Q: A lone phenylalanine stands out among the arginines at this site on an MSP domain-containing protein from Meloidogyne. The binder is an antibody Fv.

Target: MAVQVDPPSVQLPAGGGNVALKLVNAGLEQRFAYKLRSSNNEHYRVNPVFGFVEPNSSATISVDRLPGPPKTDDRLEICFTTVPPDAADARSLFPPGSSGDFKLDVPVAAT

Starting design: VH: EVQLVESGGGLVQPGGSLRLSCAASGFTFSEYIIHWVRQAPGKGLEWVAATDSGFGTTTYADSVKGRFTISADTSKNTAYLQMNSLRAEDTAVYYCARTDYPDPFGFDYWGQGTLVTVSS VL: DIQMTQSPSSLSASVGDRVTITCRASQSIGSYLAWYQQKPGKAPKLLIYSASSLQSGVPSRFSGSRSGTDFTLTISSLQPEDFATYYCQQYYSGTTFGQGTKVEIK

The predicted pose of the binder on its target:
Amino acid sequence: MAVQVDPPSVQLPAGGGNVALKLVNAGLEQRFAYKLRSSNNEHYRVNPVFGFVEPNSSATISVDRLPGPPKTDDRLEICFTTVPPDAADARSLFPPGSSGDFKLDVPVAAT
Amino acid sequence: EVQLVESGGGLVQPGGSLRLSCAASGFTFSEYIIHWVRQAPGKGLEWVAATDSGFGTTTYADSVKGRFTISADTSKNTAYLQMNSLRAEDTAVYYCARTDYPDPFGFDYWGQGTLVTVSS
Amino acid sequence: DIQMTQSPSSLSASVGDRVTITCRASQSIGSYLAWYQQKPGKAPKLLIYSASSLQSGVPSRFSGSRSGTDFTLTISSLQPEDFATYYCQQYYSGTTFGQGTKVEIK
Repeated sequence: MAVQVDPPSVQLPAGGGNVALKLVNAGLEQRFAYKLRSSNNEHYRVNPVFGFVEPNSSATISVDRLPGPPKTDDRLEICFTTVPPDAADARSLFPPGSSGDFKLDVPVAAT
Repeated sequence: EVQLVESGGGLVQPGGSLRLSCAASGFTFSEYIIHWVRQAPGKGLEWVAATDSGFGTTTYADSVKGRFTISADTSKNTAYLQMNSLRAEDTAVYYCARTDYPDPFGFDYWGQGTLVTVSS
Repeated sequence: DIQMTQSPSSLSASVGDRVTITCRASQSIGSYLAWYQQKPGKAPKLLIYSASSLQSGVPSRFSGSRSGTDFTLTISSLQPEDFATYYCQQYYSGTTFGQGTKVEIK
């Protein structure tokens, strides 16, 4: 039932670029909410940072790299929590200090 | 209740040093980005530095690189700004503020500020 | 660095007026822009994030908009408590603030 991320890792030019991450929920019943964090907020911009992945569906997250020095040990952390079917606000499901029920790390390199 | 409380401001001579503290309560420090923003008397806001203690990263404004060091003690929920080689133009009220994860772009909570005066 | 040119630097207005304040970014910043209100002797207060999203607890008379690299804060009907200095902030690349707009009573 876990959510999977595609691609499982990100490569971008250090001078800038963009990639889309797809969060795939192949489960038939459970919605997930997600919250995204970046280890390098100076050089990456991610949108959206909160959202839902519906059962048997996917969600897309845009990752922009701003120009900066090459770095190969960054990551995105994506936290997930299970949600009621009628929840409308993903941000409210991650109270301060919450990291949800499970997480995925997406390695990120810029060369 | 989310609170940020700055301390450590005061009068210091040019070339001197001060360490500011930003004590946080009501949230887990390592899950947010803490910023220092300063405001010279009668002037606008200037971003100074940030720390993401959860990922161990720091960034600085060009005007303070090499002179200021931001750090954090997550066991005390406290960020610090070590200010060295102070100059008259560093005179300001220093605020700490936080960015709401995963919305790191708005500073949703600010402290009340601590005054640093650099004067002979 | 991305420069934020905020205008006007000050304005005088009466209670009930519609007030607009603009910021222009020196390059594209997408919607990575926030607006703050600051009263004398107080810390800034977040009003708008992501160019147009209203922060929780902020009155609905405040709104933000974007057209390209031009960003606007609007107060639809100015109230006595709205006399303050307003700042824009970009956070696309680094973090920079506009110079501020002081809104004074006429």

How should I read the results?

A: Structures and outcomes alike are computed, with nothing measured by experiment. Numbering runs sequentially along each chain. Binder residues carry VH or VL, and all others are the target's. Each step is compared with the best design so far, initially the starting design, which has no reliable pose.

Q: Does VH T59A, in CDR-H2, make the binder stickier?

A: No, it is predicted to be less sticky. Alanine removes a hydroxyl and a methyl group, but neither version docks convincingly, so contacts cannot explain the loss.

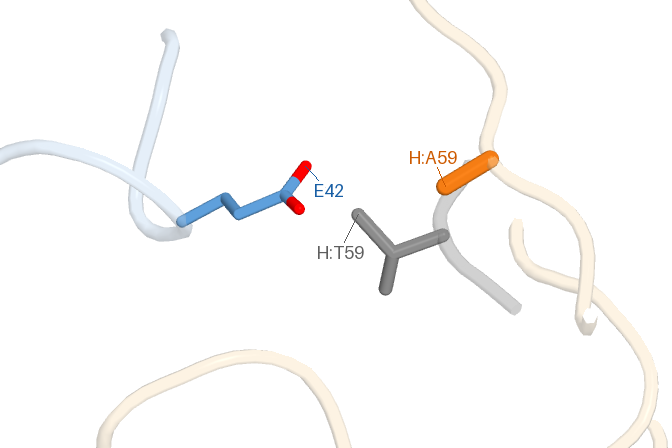
VH T59A near Glu42, with the old side chain gray, the new one orange and target residues blue. Here and below, any dashes link polar atoms that lie close in one sampled model; the text follows the consensus of the predictions, so the two can differ.

Q: Does VH D52F, in the same loop, make it a weaker binder?

A: Yes, weaker in the prediction. A small acid becomes a bulky ring, but with both poses uncertain, the cause stays open.

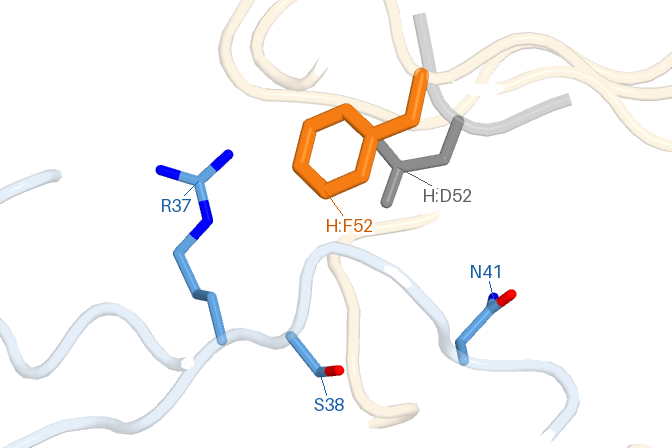
VH D52F with Arg37, Ser38 and Asn41.

Q: I only have budget for improvements. Does VH E31R, in CDR-H1, qualify?

A: It doesn't; predicted binding goes down. Reversing the charge may suit this basic site poorly, though no dependable pose confirms that.

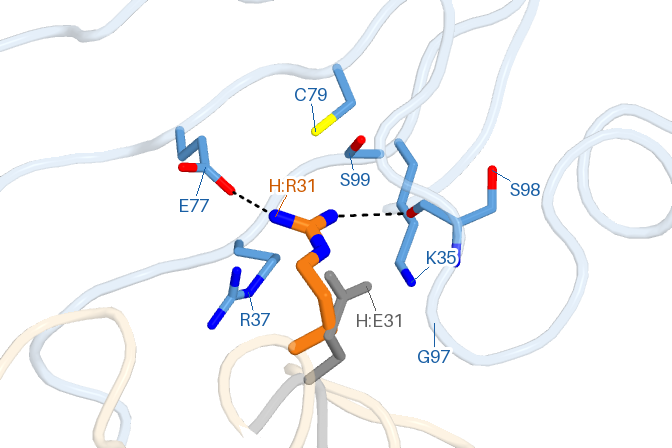
VH E31R with Lys35, Arg37, Glu77 and Gly97.

Q: Does VL Y32K, in CDR-L1, make it stickier?

A: No, the prediction is less sticky. An aromatic ring gives way to a flexible cation, and again neither design settles well enough to show why that matters.

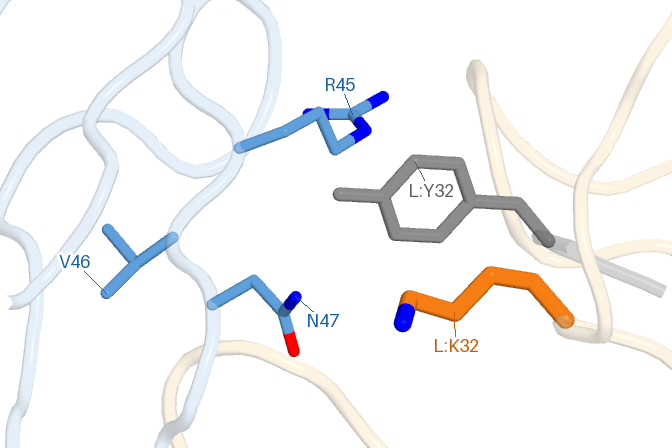
VL Y32K with Arg45, Val46 and Asn47.

Q: Does VH D100L, in CDR-H3, weaken binding?

A: No, it is predicted to strengthen it, and the replacement is kept. A credible pose now appears, with VH Leu100 just grazing Arg91. So faint a contact explains little; perhaps leucine helps the loop settle.

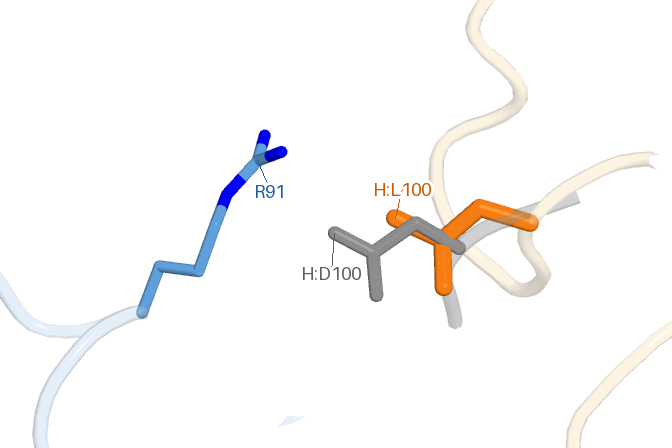
VH D100L beside Arg91.

Q: Does VL S93F, in CDR-L3, earn a place in my budget?

A: It does; predicted binding goes up, and it carries forward. VL Ser93 only brushes Arg45 and Leu66, whereas phenylalanine rests against His43, Leu66 and Pro67. The ring probably covers nonpolar surface beyond serine's reach. Meanwhile, VH Glu31 gains contact with Pro96 and loses a salt bridge to Arg37.

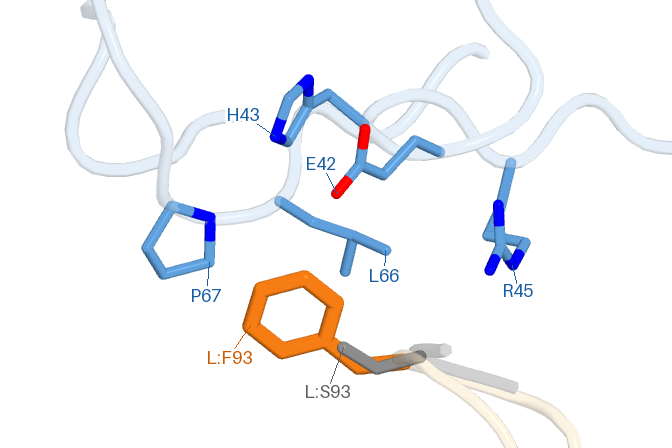
VL S93F with His43, Arg45, Leu66 and Pro67.

Q: On this background, does VH T59A make it stickier?

A: No, it is again predicted to be less sticky. VH Thr59 lies against Glu42, and with alanine the pose becomes uncertain. The shorter side chain may give up useful support there.

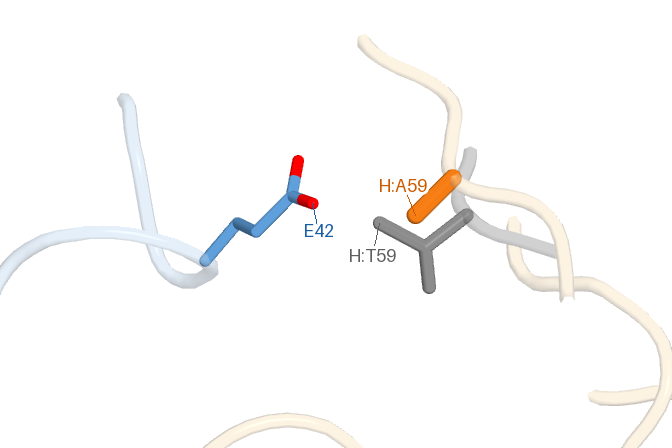
VH T59A beside Glu42.

Q: Does VL Y92N, in CDR-L3, make it a weaker binder?

A: Yes, far weaker by prediction. VL Tyr92 packs against Arg45 and Leu66, and its backbone hydrogen-bonds to Arg45. Asparagine leaves no trustworthy pose, plausibly because a small amide cannot replace the ring's broad face.

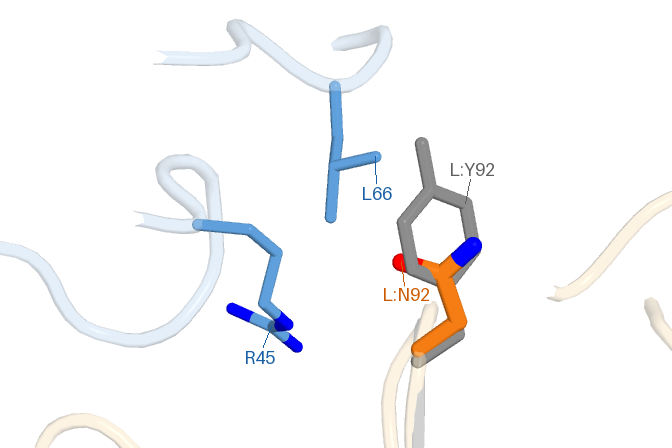
VL Y92N laid onto the earlier pose, with Arg45 and Leu66.

Q: Does VH Y101R, in CDR-H3, qualify for the budget?

A: It doesn't; computed binding goes down. VH Tyr101 touches Ser38 and Asn41 and hydrogen-bonds to the Ser38 backbone. Arginine keeps only the Ser38 packing and brings positive charge close to Arg37, so repulsion is a likely cause. Other contacts shift too: VH Leu100 reaches Phe50, but VH Asp52 loses its hydrogen bond to Asn41, and VH Phe55 leaves Arg37.

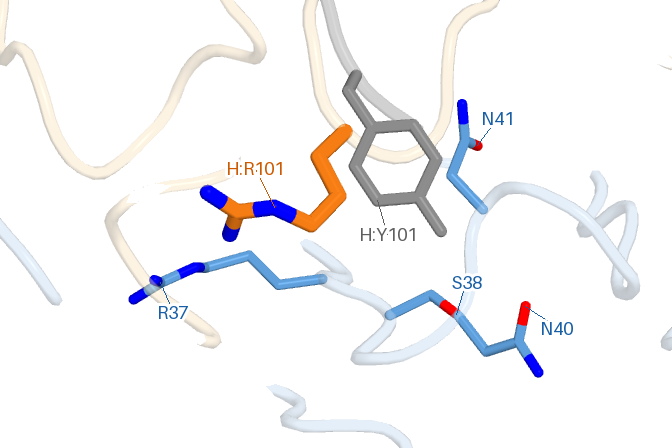
VH Y101R with Arg37, Ser38 and Asn41.

Q: Does VH E31I make it stickier?

A: No, it is predicted to be much less sticky. VH Glu31 forms a salt bridge with Lys35, hydrogen-bonds to the Gly97 backbone and leans on Pro96 and Gly97. With isoleucine, the docking turns unreliable. Neither isoleucine nor the earlier arginine can pair with Lys35, which suggests the acid matters.

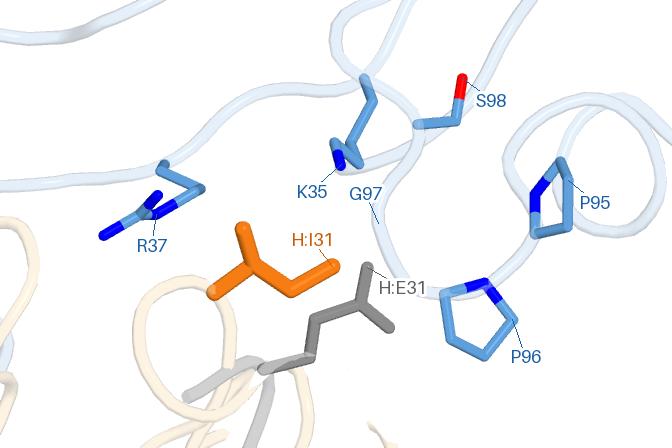
VH E31I with Lys35, Arg37, Pro96 and Gly97.

Q: Does VL Y92V weaken binding?

A: Yes, predicted binding is far weaker. The tyrosine's contacts with Arg45 and Leu66 give way to no clear pose. Since polar asparagine and nonpolar valine both fall short, the ring's size and shape seem important.

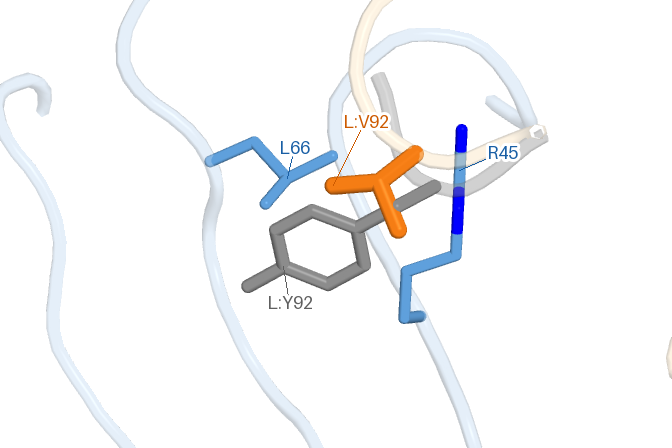
VL Y92V laid onto the earlier pose, with Arg45 and Leu66.

Q: Is VL F93L worth my budget?

A: It isn't; predicted binding drops sharply. VL Phe93 covers His43, Leu66 and Pro67, while the leucine variant has no dependable placement. With serine also poorer, this patch appears to favor a large, flat ring over hydrophobicity alone.

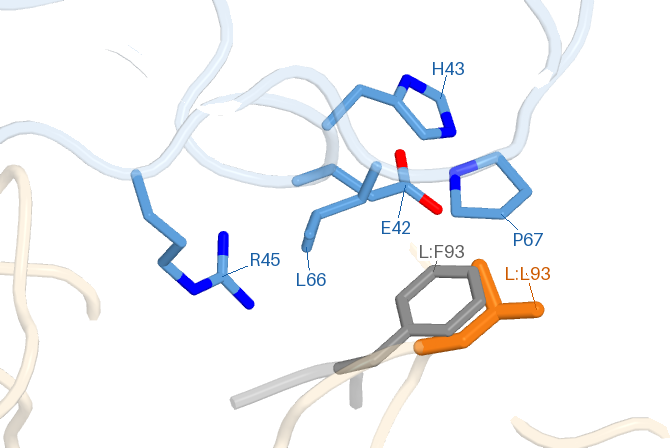
VL F93L with His43, Leu66 and Pro67.

Q: Does VH P102L, in CDR-H3, make it stickier?

A: No, far less sticky in the prediction. VH Pro102 nestles against Leu36, Arg37 and Val49, and leucine leaves the pose in doubt. Proline's compact ring may both fit that spot and hold the loop in shape.

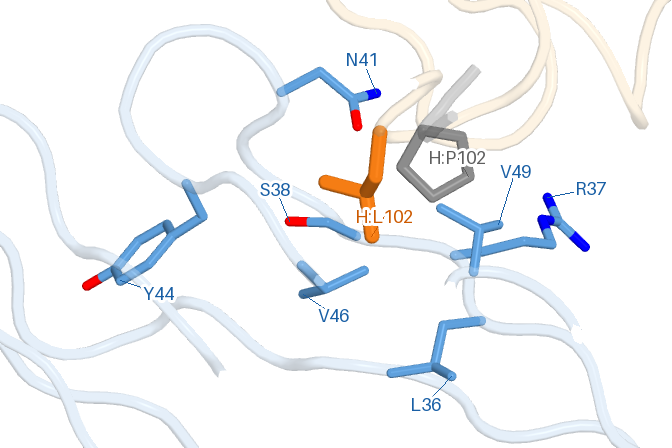
VH P102L with Leu36, Arg37 and Val49.

Q: Does VH Y101E make it a weaker binder?

A: No, it is predicted to be a much stronger one, and this becomes the best design so far. Glutamate gives up tyrosine's Ser38 contacts but forms a salt bridge with Arg37 and hydrogen-bonds to Asn41, which it still packs against. Given arginine's result here, charge complementarity is the likely reason.

Elsewhere, VH Thr28 gains a hydrogen bond to the Gly97 backbone, VH Leu100 meets Phe50, and VH Pro102 reaches Val46. VH Glu31 loses its Pro96 contact, and VH Asp103 its salt bridge with Arg91.

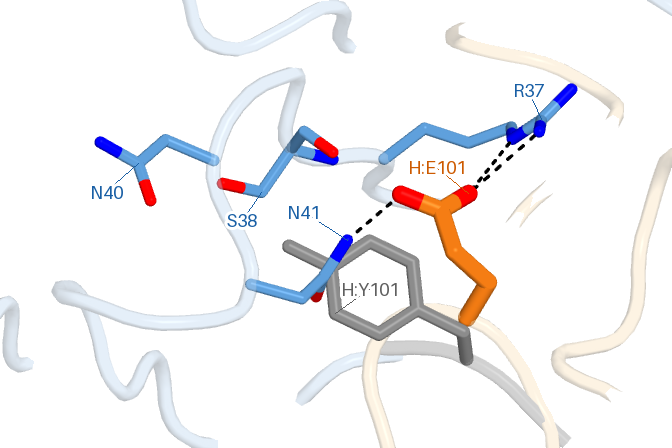
VH Y101E with Arg37, Ser38 and Asn41.

Q: Does VH T99D, also in CDR-H3, qualify?

A: It doesn't; predicted binding falls steeply. VH Thr99 has no consistent contact with the target, yet aspartate leaves no reliable pose. Contacts don't explain this, though the new charge might disturb the loop.

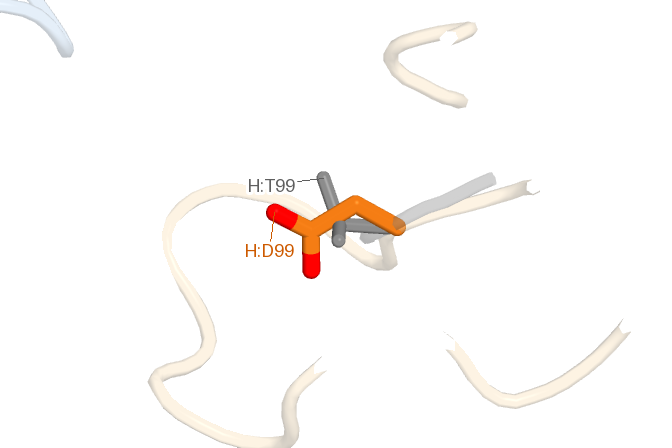
VH T99D laid onto the earlier pose, with no target residue close enough to draw.

Q: With the present design, does VL Y32K make it stickier?

A: No, it is predicted to be far less sticky. VL Tyr32 lies against Arg45 and hydrogen-bonds to the Val46 backbone, whereas the lysine variant fails to dock convincingly. Losing the ring and putting a cation near Arg45 could both contribute.

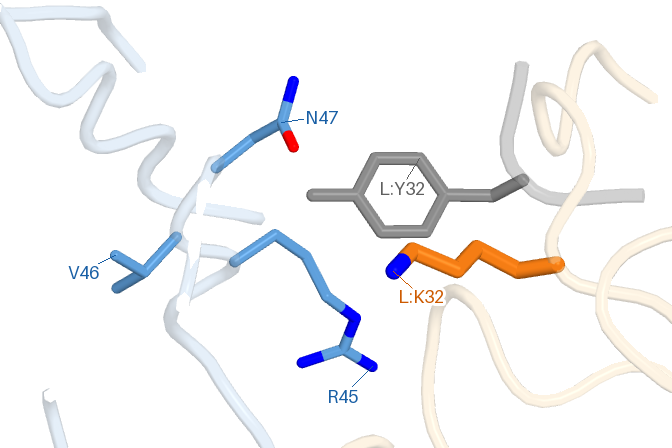
VL Y32K with Arg45, Val46 and Asn47.

Q: Which design is best overall?

A: The one carrying VH D100L, VH Y101E and VL S93F. It is predicted to bind far better than the start, with a confidently modelled interface.

Final design: VH: EVQLVESGGGLVQPGGSLRLSCAASGFTFSEYIIHWVRQAPGKGLEWVAATDSGFGTTTYADSVKGRFTISADTSKNTAYLQMNSLRAEDTAVYYCARTLEPDPFGFDYWGQGTLVTVSS VL: DIQMTQSPSSLSASVGDRVTITCRASQSIGSYLAWYQQKPGKAPKLLIYSASSLQSGVPSRFSGSRSGTDFTLTISSLQPEDFATYYCQQYYFGTTFGQGTKVEIK

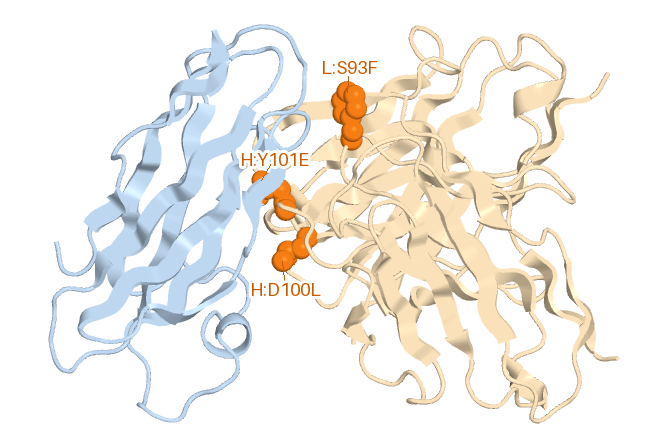
The whole final complex, with the target pale blue, the binder pale orange and the changed side chains as orange spheres.

Q: What does this target want from a binder?

A: The predictions favor acids placed to meet particular basic residues: VH Glu101 at Arg37 and VH Glu31 at Lys35. They favor aromatic rings along the light chain's side of the interface, with VL Tyr32 and VL Tyr92 against Arg45, and VL Phe93 over Leu66 and Pro67.

In CDR-H3, they favor compact VH Pro102 against Leu36, Val46 and Val49, and nonpolar VH Leu100 by Phe50. VH Thr59 at Glu42 and VH Asp52 at Asn41 are worth keeping. VH Phe55 and VH Phe105 also pack against the target, though no replacement tests them.

The predictions argue against positive charge near Lys35, Arg37 or Arg45, and against shrinking those light-chain rings. They also warn against adding acids merely because the site is basic: aspartate fares worse than threonine at VH 99 and worse than leucine at VH 100.